# Nanobody design against the preprotein translocase subunit SecB

The starting design is a 112-residue nanobody that rests all three CDR loops against a strand of SecB and the surface beside it. Every structure and outcome here is a computational prediction, and none comes from an assay.

Target sequence: MNVIGFNFTKIEASRSQEFKPGFTITTDIEFTDVREHALDVLKDGQAMIVSFLYRINYKDKKKDIATVYFEGDITLSVSKEEAKDITKQWKKRKLPNSFKIPFFNLILKKCTPKALIIEEDIGIPNHLPLPKIGPGQAPQEDEE

Starting nanobody: EVQLVESGGGLVQAGGSLRLSCVASGIPLNLFDQAWYRQPPGNERDWVATIHGNGTDYADSVKGRFTVSRDNAKNTLYLQMNSLEPEDTATYYCWDKLFKIWGQGTLVTVSS

Structure prediction before any mutation:
């Protein structure tokens, strides 16, 4: 299996006017479609497209107060046997586990930096902690 | 393969403490959400706690008594359970949001 393309198809973000302490941030990745690509560059293989969404929700209690949302397509070159397995599992809305880790890592690599920039642009807290230099406090071996 | 394995359950008297562990194999624990659920005997599976990228959330029934934490170097999720009550008796499961998989469960029995 070789990844031969990655394309964003939607980039959206929104915020409400007010952020209060106590909100939670959740991140989700879902695969939304699998289809054969009509690209005929692979004589002994199959080109396929796997579509995904990437969503970060900022919630105050049960109410969304901000969202960062991407959709995209991953283009693959796979063997014909791999293509059959992918298609078979997608009928049950699953993907082979051997493909999930590379796909998640690629999605994270492409989406995480873009989300951080957008969060700064629309004035919402980053969904991941950034490095922070403090005034000489080293954690001791504290109980947790 | 890809799995979660809980351990640390057992029999404990009311007021006691237990620490549950959930070791992930074949998947990294990233900055995505993981959760603990529990299934009391003869009942449905209930949410207990979630660990997020920016903090933790707890069911009202366990707030102040239970603490969820994660050690990414050991690829392990923890649930520290203090001040246990007989109503906490259940099989405890860990769950990973990214891969949408469950562990096999570990039984906790709290006697009066």
């Amino acid at each position: 299996m070789n990844v031969i393309g990655f394309n964003f198809t939607k980039i959206e973000a929104s915020r409400s006017q007010e952020f209060k302490p106590g909100f939670t941030i959740t991140t989700d990745i879902e695969f939304t479609d699998v289809r054969e690509h009509a690209l005929d560059v692979l004589k002994d293989g199959q080109a396929m497209i796997v579509s995904f969404l990437y969503r970060i929700n900022y919630k105050d209690k049960k109410k969304d107060i901000a969202t960062v949302y991407f959709e995209g397509d991953i283009t693959l070159s796979v063997s014909k046997e791999e293509a059959k397995d992918i298609t078979k599992q997608w009928k049950k809305r699953k993907l082979p586990n051997s493909f999930k880790i590379p796909f998640f890592n690629l999605i994270l690599k492409k989406c995480t930096p873009k989300a951080l920039i957008i969060e700064e642009d629309i004035g919402i807290p980053n969904h991941l902690p950034l490095p922070k230099i403090g005034p000489g406090q080293a954690p001791q071996e504290d109980e947790e | 393969e890809v799995q979660l394995v809980e351990s640390g359950g057992g029999l404990v008297q009311a007021g006691g403490s237990l620490r549950l562990s959930c070791v992930a194999s074949g998947i990294p624990l990233n900055l995505f959400d993981q959760a603990w659920y529990r299934q009391p005997p003869g009942n449905e599976r209930d949410w207990v706690a979630t660990i997020h990228g920016n903090g933790t959330d707890y069911a009202d029934s366990v707030k102040g008594r239970f603490t969820v934490s994660r050690d990414n170097a050991k690829n392990t999720l923890y649930l520290q359970m203090n001040s246990l009550e007989p109503e906490d008796t259940a099989t405890y499961y860990c769950w990973d949001k990214l891969f949408k998989i469950w562990g096999q469960g570990t039984l906790v029995t709290v006697s009066s």

Numbering runs sequentially along each chain, without an antibody scheme. In CDR1, L31 touches target L128, and F32 lies against target T27, I29 and L108. In CDR2, H52 meets target T24, while N54 hydrogen-bonds to the backbone of target I25. In CDR3, K97 rests on target D28, L98 on target I29 and F104, and F99 on the target's helical I101 and F104.

Each step makes replacements in the nanobody and is compared with the running best.

## 1. H52W/G53M/F99Q

Predicted affinity falls sharply with H52W/G53M/F99Q, and the variant cannot be placed reliably. Two larger side chains may crowd CDR2 near target T24 and I25, while polar glutamine replaces a ring that covered target I101 and F104.

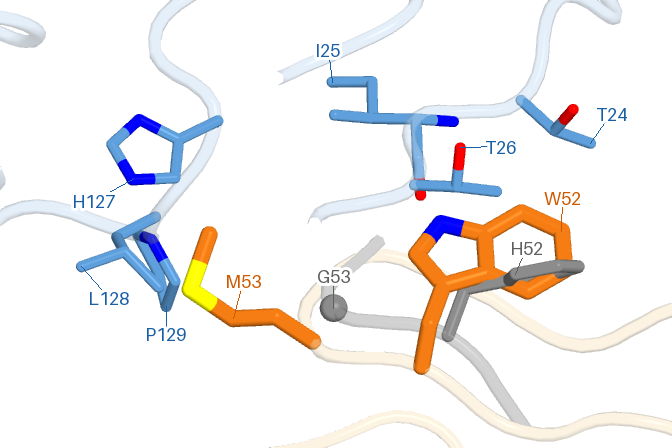
G53M and H52W, overlaid on the earlier pose near target T24, I25 and T26, with old side chains gray, new ones orange and target residues blue. Only one of the repeated predictions is pictured each time, with dashes for its possible hydrogen bonds; the text counts only contacts that most of the models share.

## 2. H52F/N54V/F99D

The calculation strongly disfavors H52F/N54V/F99D and finds no dependable binding mode. Valine has no side-chain group to hydrogen-bond with the backbone of target I25, and aspartate brings charge to a hydrophobic patch. Either could matter, as could the loss of histidine.

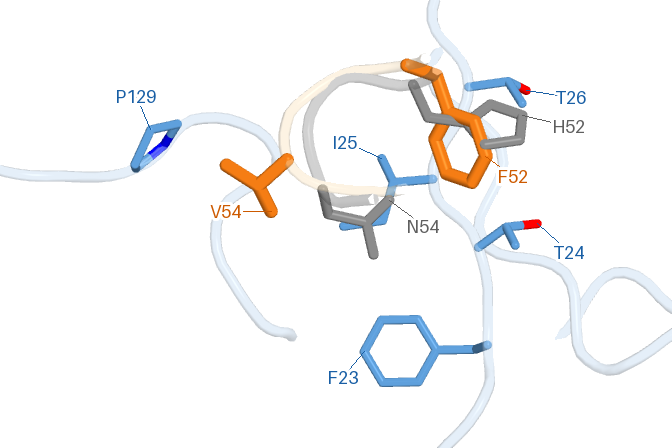
N54V and H52F, overlaid on the earlier pose near target F23, T24 and I25.

## 3. F32W/F99Y

F32W/F99Y scores far below the running best, with its placement unresolved. Both positions stay aromatic, but tryptophan may be too bulky beside target T27, I29 and L108, or the tyrosine hydroxyl may suit target I101 and F104 poorly.

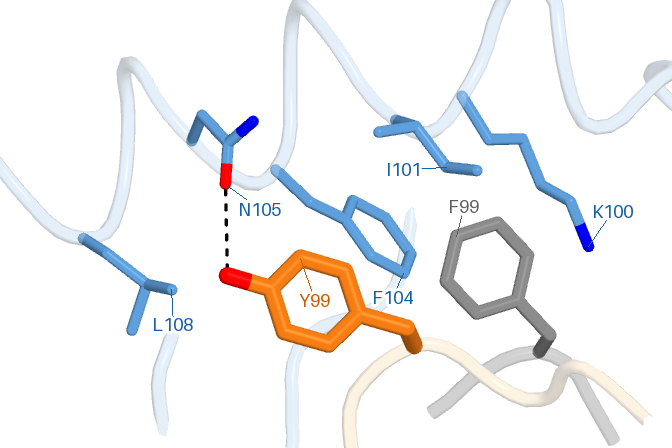
F99Y with target I101, F104 and L108.

## 4. F32I/H52L/D57E

F32I/H52L/D57E is predicted to weaken binding and yields no trustworthy pose. Branched side chains replace the flat rings that lay on target T27 and T24, perhaps fitting the strand less well. The original D57 has no persistent contact to lose.

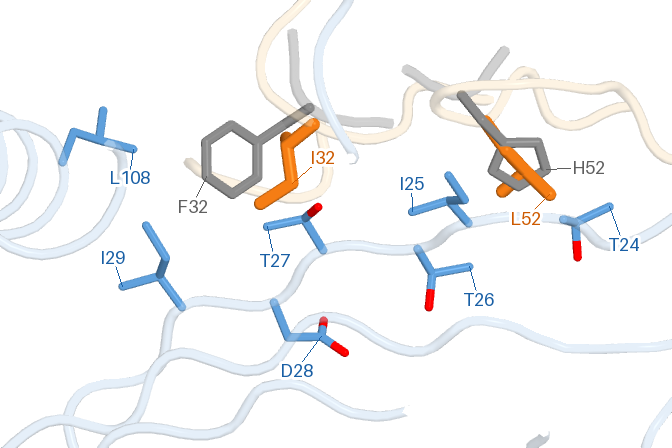
F32I and H52L with target T24, T27, I29 and L108.

## 5. F32Y/D57E

Predicted affinity rises with F32Y/D57E, which becomes the running best. As the pose shifts, Y32 keeps target T27 and trades target I29 and L108 for L128. Nanobody L31 gains target P129, K97 reaches target T26, and D33 hydrogen-bonds to that threonine. E57 makes no lasting contact, so tyrosine is the likelier contributor, though it is not tested alone.

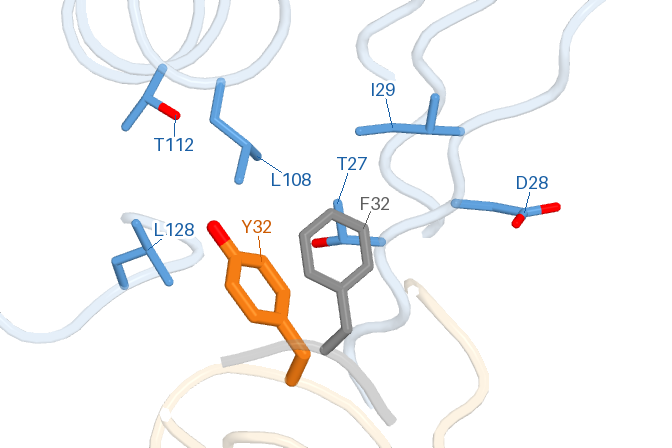
F32Y with target T27, I29, L108 and L128.

## 6. D33P/H52Y

D33P/H52Y is predicted to be highly deleterious, and the model settles on no clear pose. Proline cannot make aspartate's hydrogen bond to target T26, and tyrosine needs more room by target T24. Those local changes may not be the whole explanation.

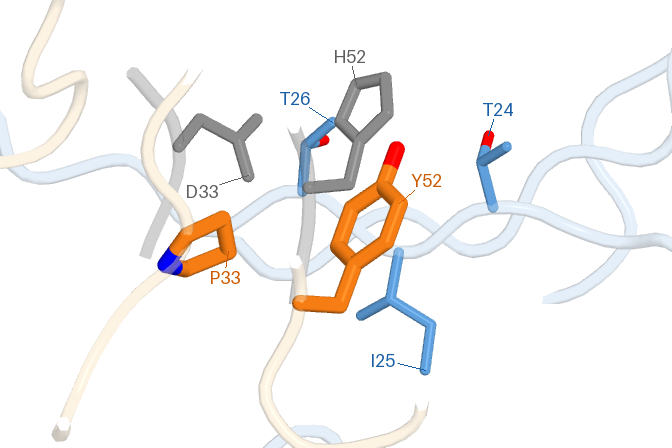
H52Y and D33P with target T24, I25 and T26.

## 7. N54S/K97T

A large drop in predicted affinity follows N54S/K97T, leaving the docking uncertain. In the running best, N54 hydrogen-bonds to the backbone of target F23 and I25, and K97 lies on target T26. Both new side chains are shorter and may not reach.

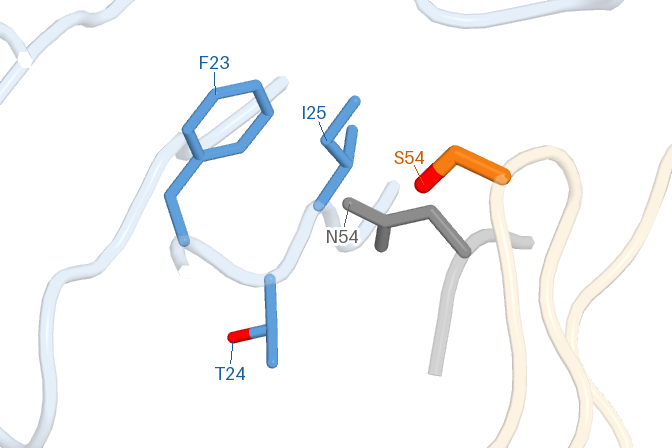
N54S with target F23, T24 and I25.

## 8. N30S/N54K

N30S/N54K is heavily disfavored by the calculation, with no reliable complex. N30 has no stable contact, so suspicion falls on position 54, where a long, charged lysine replaces the compact amide bonded to the target backbone.

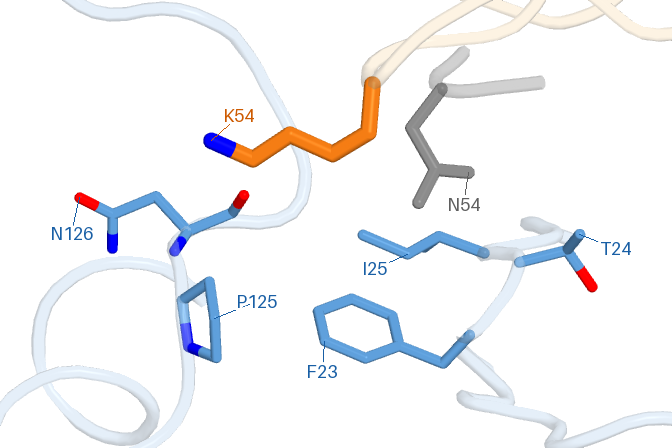
N54K with target F23, T24, I25 and N126.

## 9. Y32F/N54G/L98I

Y32F/N54G/L98I is predicted to weaken binding greatly, and its pose is unclear. Position 32 loses its hydroxyl and position 54 its entire side chain. Isoleucine branches closer to the backbone than leucine, which may spoil the fit against target T27, D28, I29 and L108.

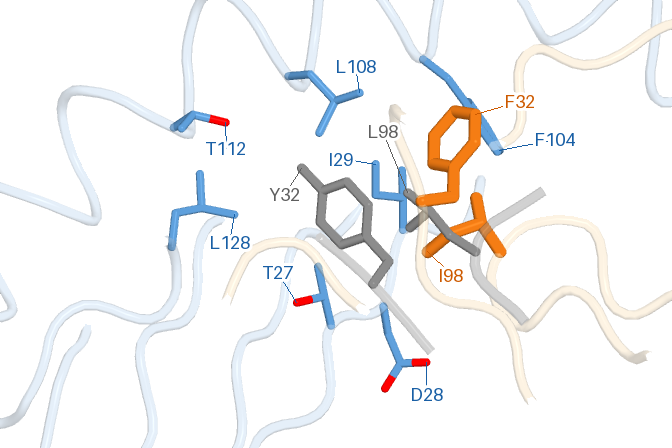
L98I and Y32F with target T27, I29, L108 and L128.

## 10. N30R/D33G

With N30R/D33G, the design scores well below the running best and lacks a credible placement. Glycine removes the side chain that touched and bonded to target T26, and may loosen CDR1. Earlier contacts offer no clue to the effect of R30.

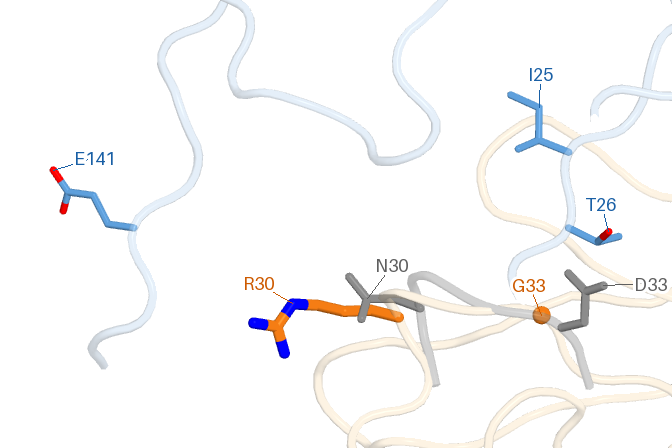
D33G and N30R with target I25, T26 and E141.

## 11. L98F/F99S

Predicted affinity falls steeply for L98F/F99S, and no binding mode stands out. A rigid ring may not fit leucine's place by target I29 and L108, while small, polar serine would cover little of target F104.

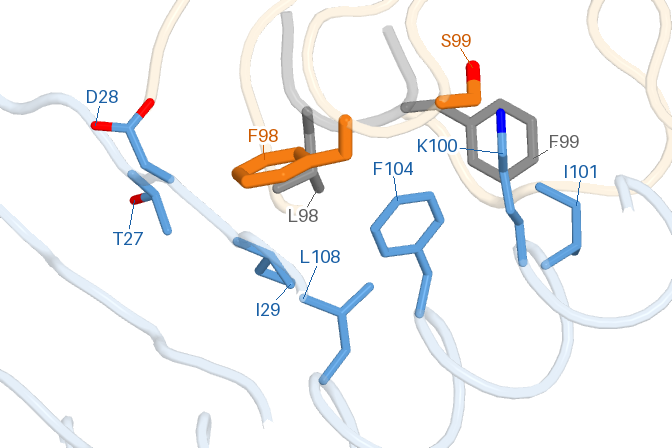
L98F and F99S with target I29, F104 and L108.

## 12. D33P/H52Y/K97R

D33P/H52Y/K97R is predicted to be beneficial and is carried forward. In a shifted pose, P33 rests on target T26, Y52 spans target T24 and T26, and R97 keeps T26 while forming a salt bridge with target D28. Nanobody K100 loses its own bridge to that aspartate, and N54 loses its bond to target I25.

Only K97R separates this variant from step 6, so arginine makes the difference in this background. Its broad, charged tip plausibly anchors the new arrangement.

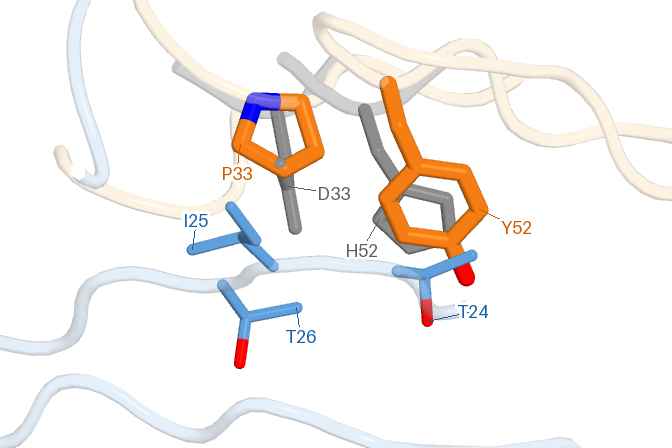
H52Y and D33P with target T24, I25 and T26.

## 13. R97N/F99H

R97N/F99H is predicted to be strongly deleterious. The nanobody adopts a different pose, in which N97 hydrogen-bonds to the backbone of target T27 but cannot supply the salt bridge to target D28. H99 no longer holds target F104. The new bond apparently does not repay these losses.

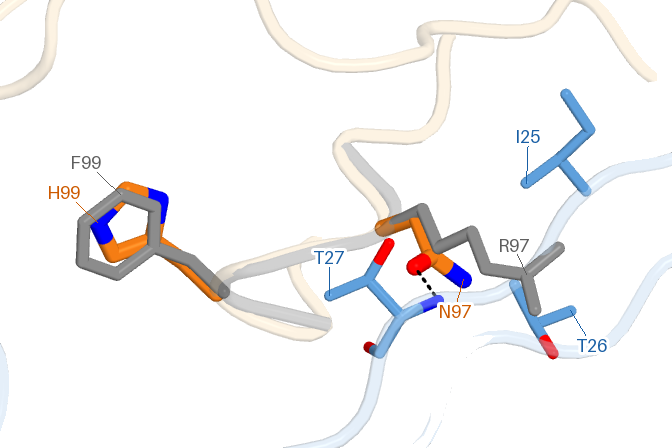
R97N and F99H near target I25, T26 and T27, with the old nanobody overlaid on the new pose.

## 14. N54V/L98I

N54V/L98I scores far below the running best, without a convincing pose. Valine gives up the amide's bond to the backbone of target F23, and isoleucine reshapes the contact with target I29 and L108. Both have appeared in disfavored combinations before, but neither is isolated.

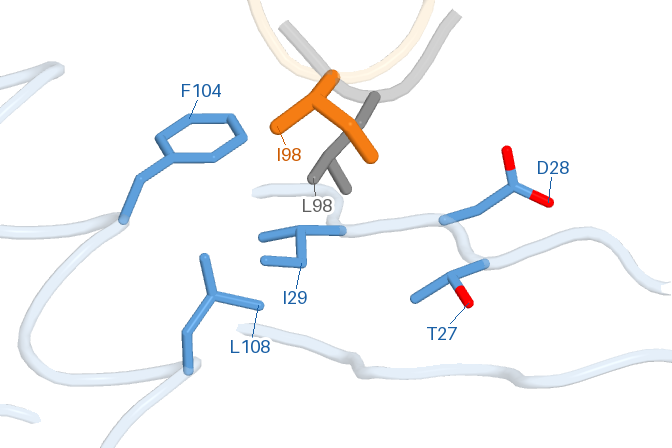
L98I, overlaid on the earlier pose near target I29, F104 and L108.

## 15. Y32F/Y52N

The calculation disfavors Y32F/Y52N by a wide margin. The pose moves, with F32 returning to target I29 and L108 and N52 only grazing the strand. Nanobody N54 regains target I25 and F99 regains target I101, but L31 loses target P129, and both P33 and R97 leave target T26. This suggests that one or both tyrosines hold the favored arrangement.

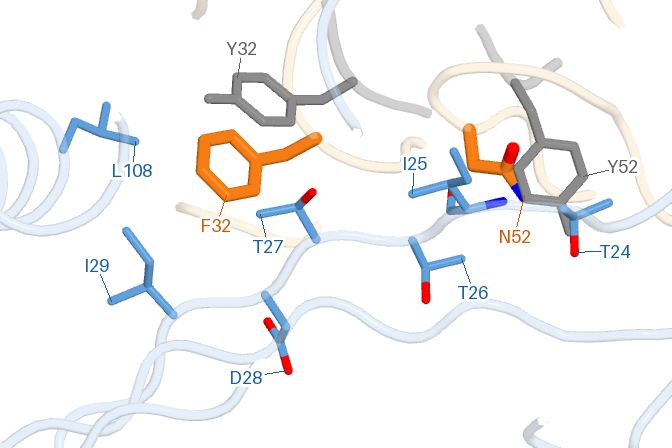
Y32F and Y52N with target T24, T26, T27, I29 and L108.

## 16. N30G/F99L

N30G/F99L is predicted to strengthen binding and becomes the running best. L99 keeps a hydrophobic contact with target F104, position 30 still has no regular partner, and L98 loses contact with target D28. These contacts do not explain the gain, which could come from either replacement.

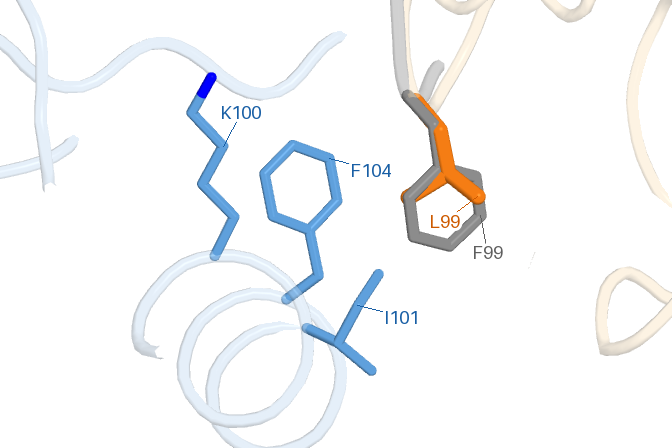
F99L with target K100, I101 and F104.

## 17. L31M/N54Y

Predicted affinity falls with L31M/N54Y, so the running best stands. Y54 reaches target I25 and the H127–P129 loop, hydrogen-bonding to the backbone of target N126 and L128 instead of F23, and E57 gains target T24. However, M31 loses target P129 and L98 loses target L108. The added contacts may not offset this lost hydrophobic packing.

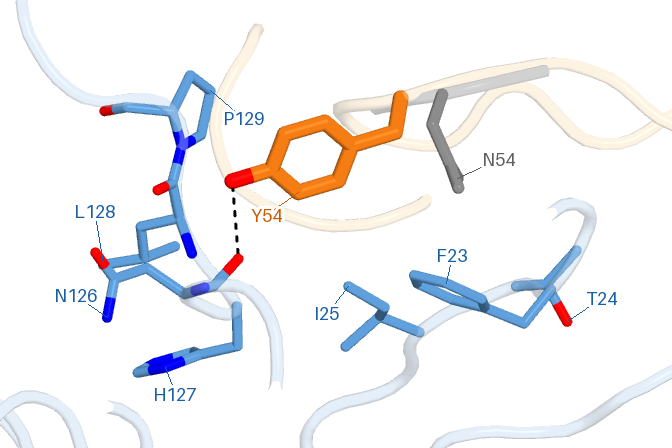
N54Y with target F23, I25, N126, L128 and P129.

## The final design and what SecB wants

The best design overall comes from step 16 and carries N30G/F32Y/D33P/H52Y/D57E/K97R/F99L. Its predicted affinity is far above that of the start, although the modelled interface is only moderately confident.

Final nanobody: EVQLVESGGGLVQAGGSLRLSCVASGIPLGLYPQAWYRQPPGNERDWVATIYGNGTEYADSVKGRFTVSRDNAKNTLYLQMNSLEPEDTATYYCWDRLLKIWGQGTLVTVSS

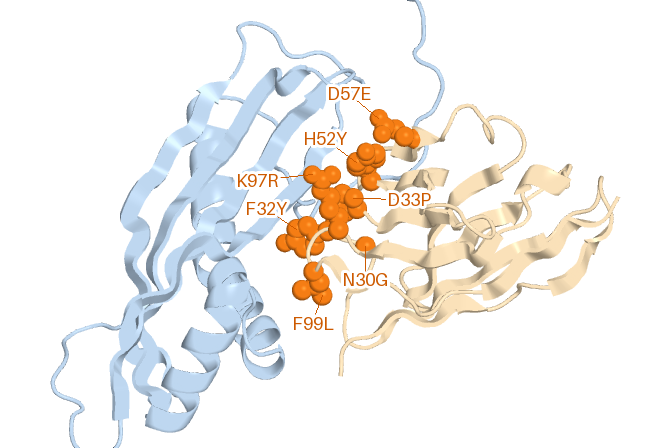
The final complex, with SecB pale blue, the nanobody pale orange and side chains that differ from the start as orange spheres.

Along the target strand, the predictions favor flat rings and well-placed polar groups. Nanobody Y52 and P33 cover target T26, Y32 links target T27 to L128, and the N54 amide bonds to the backbone of target F23. R97 pairs with target D28 and has the clearest individual support, since the P33/Y52 combination is favored only with it. Nanobody K100 adds a bond to the backbone of target I29.

On the nonpolar surfaces, the predictions favor leucine: L31 against target L128 and P129, L98 against target I29, F104 and L108, and L99 against target F104. Framework V2 touches target I101. Positions 30 and 57 make no consistent contact.

The calculations argue against polar or charged side chains at 99, replacing N54 or L98, shortening 97, and removing the tyrosines at 32 and 52. Each warning rests on combined replacements, so the cost of any single one remains an inference.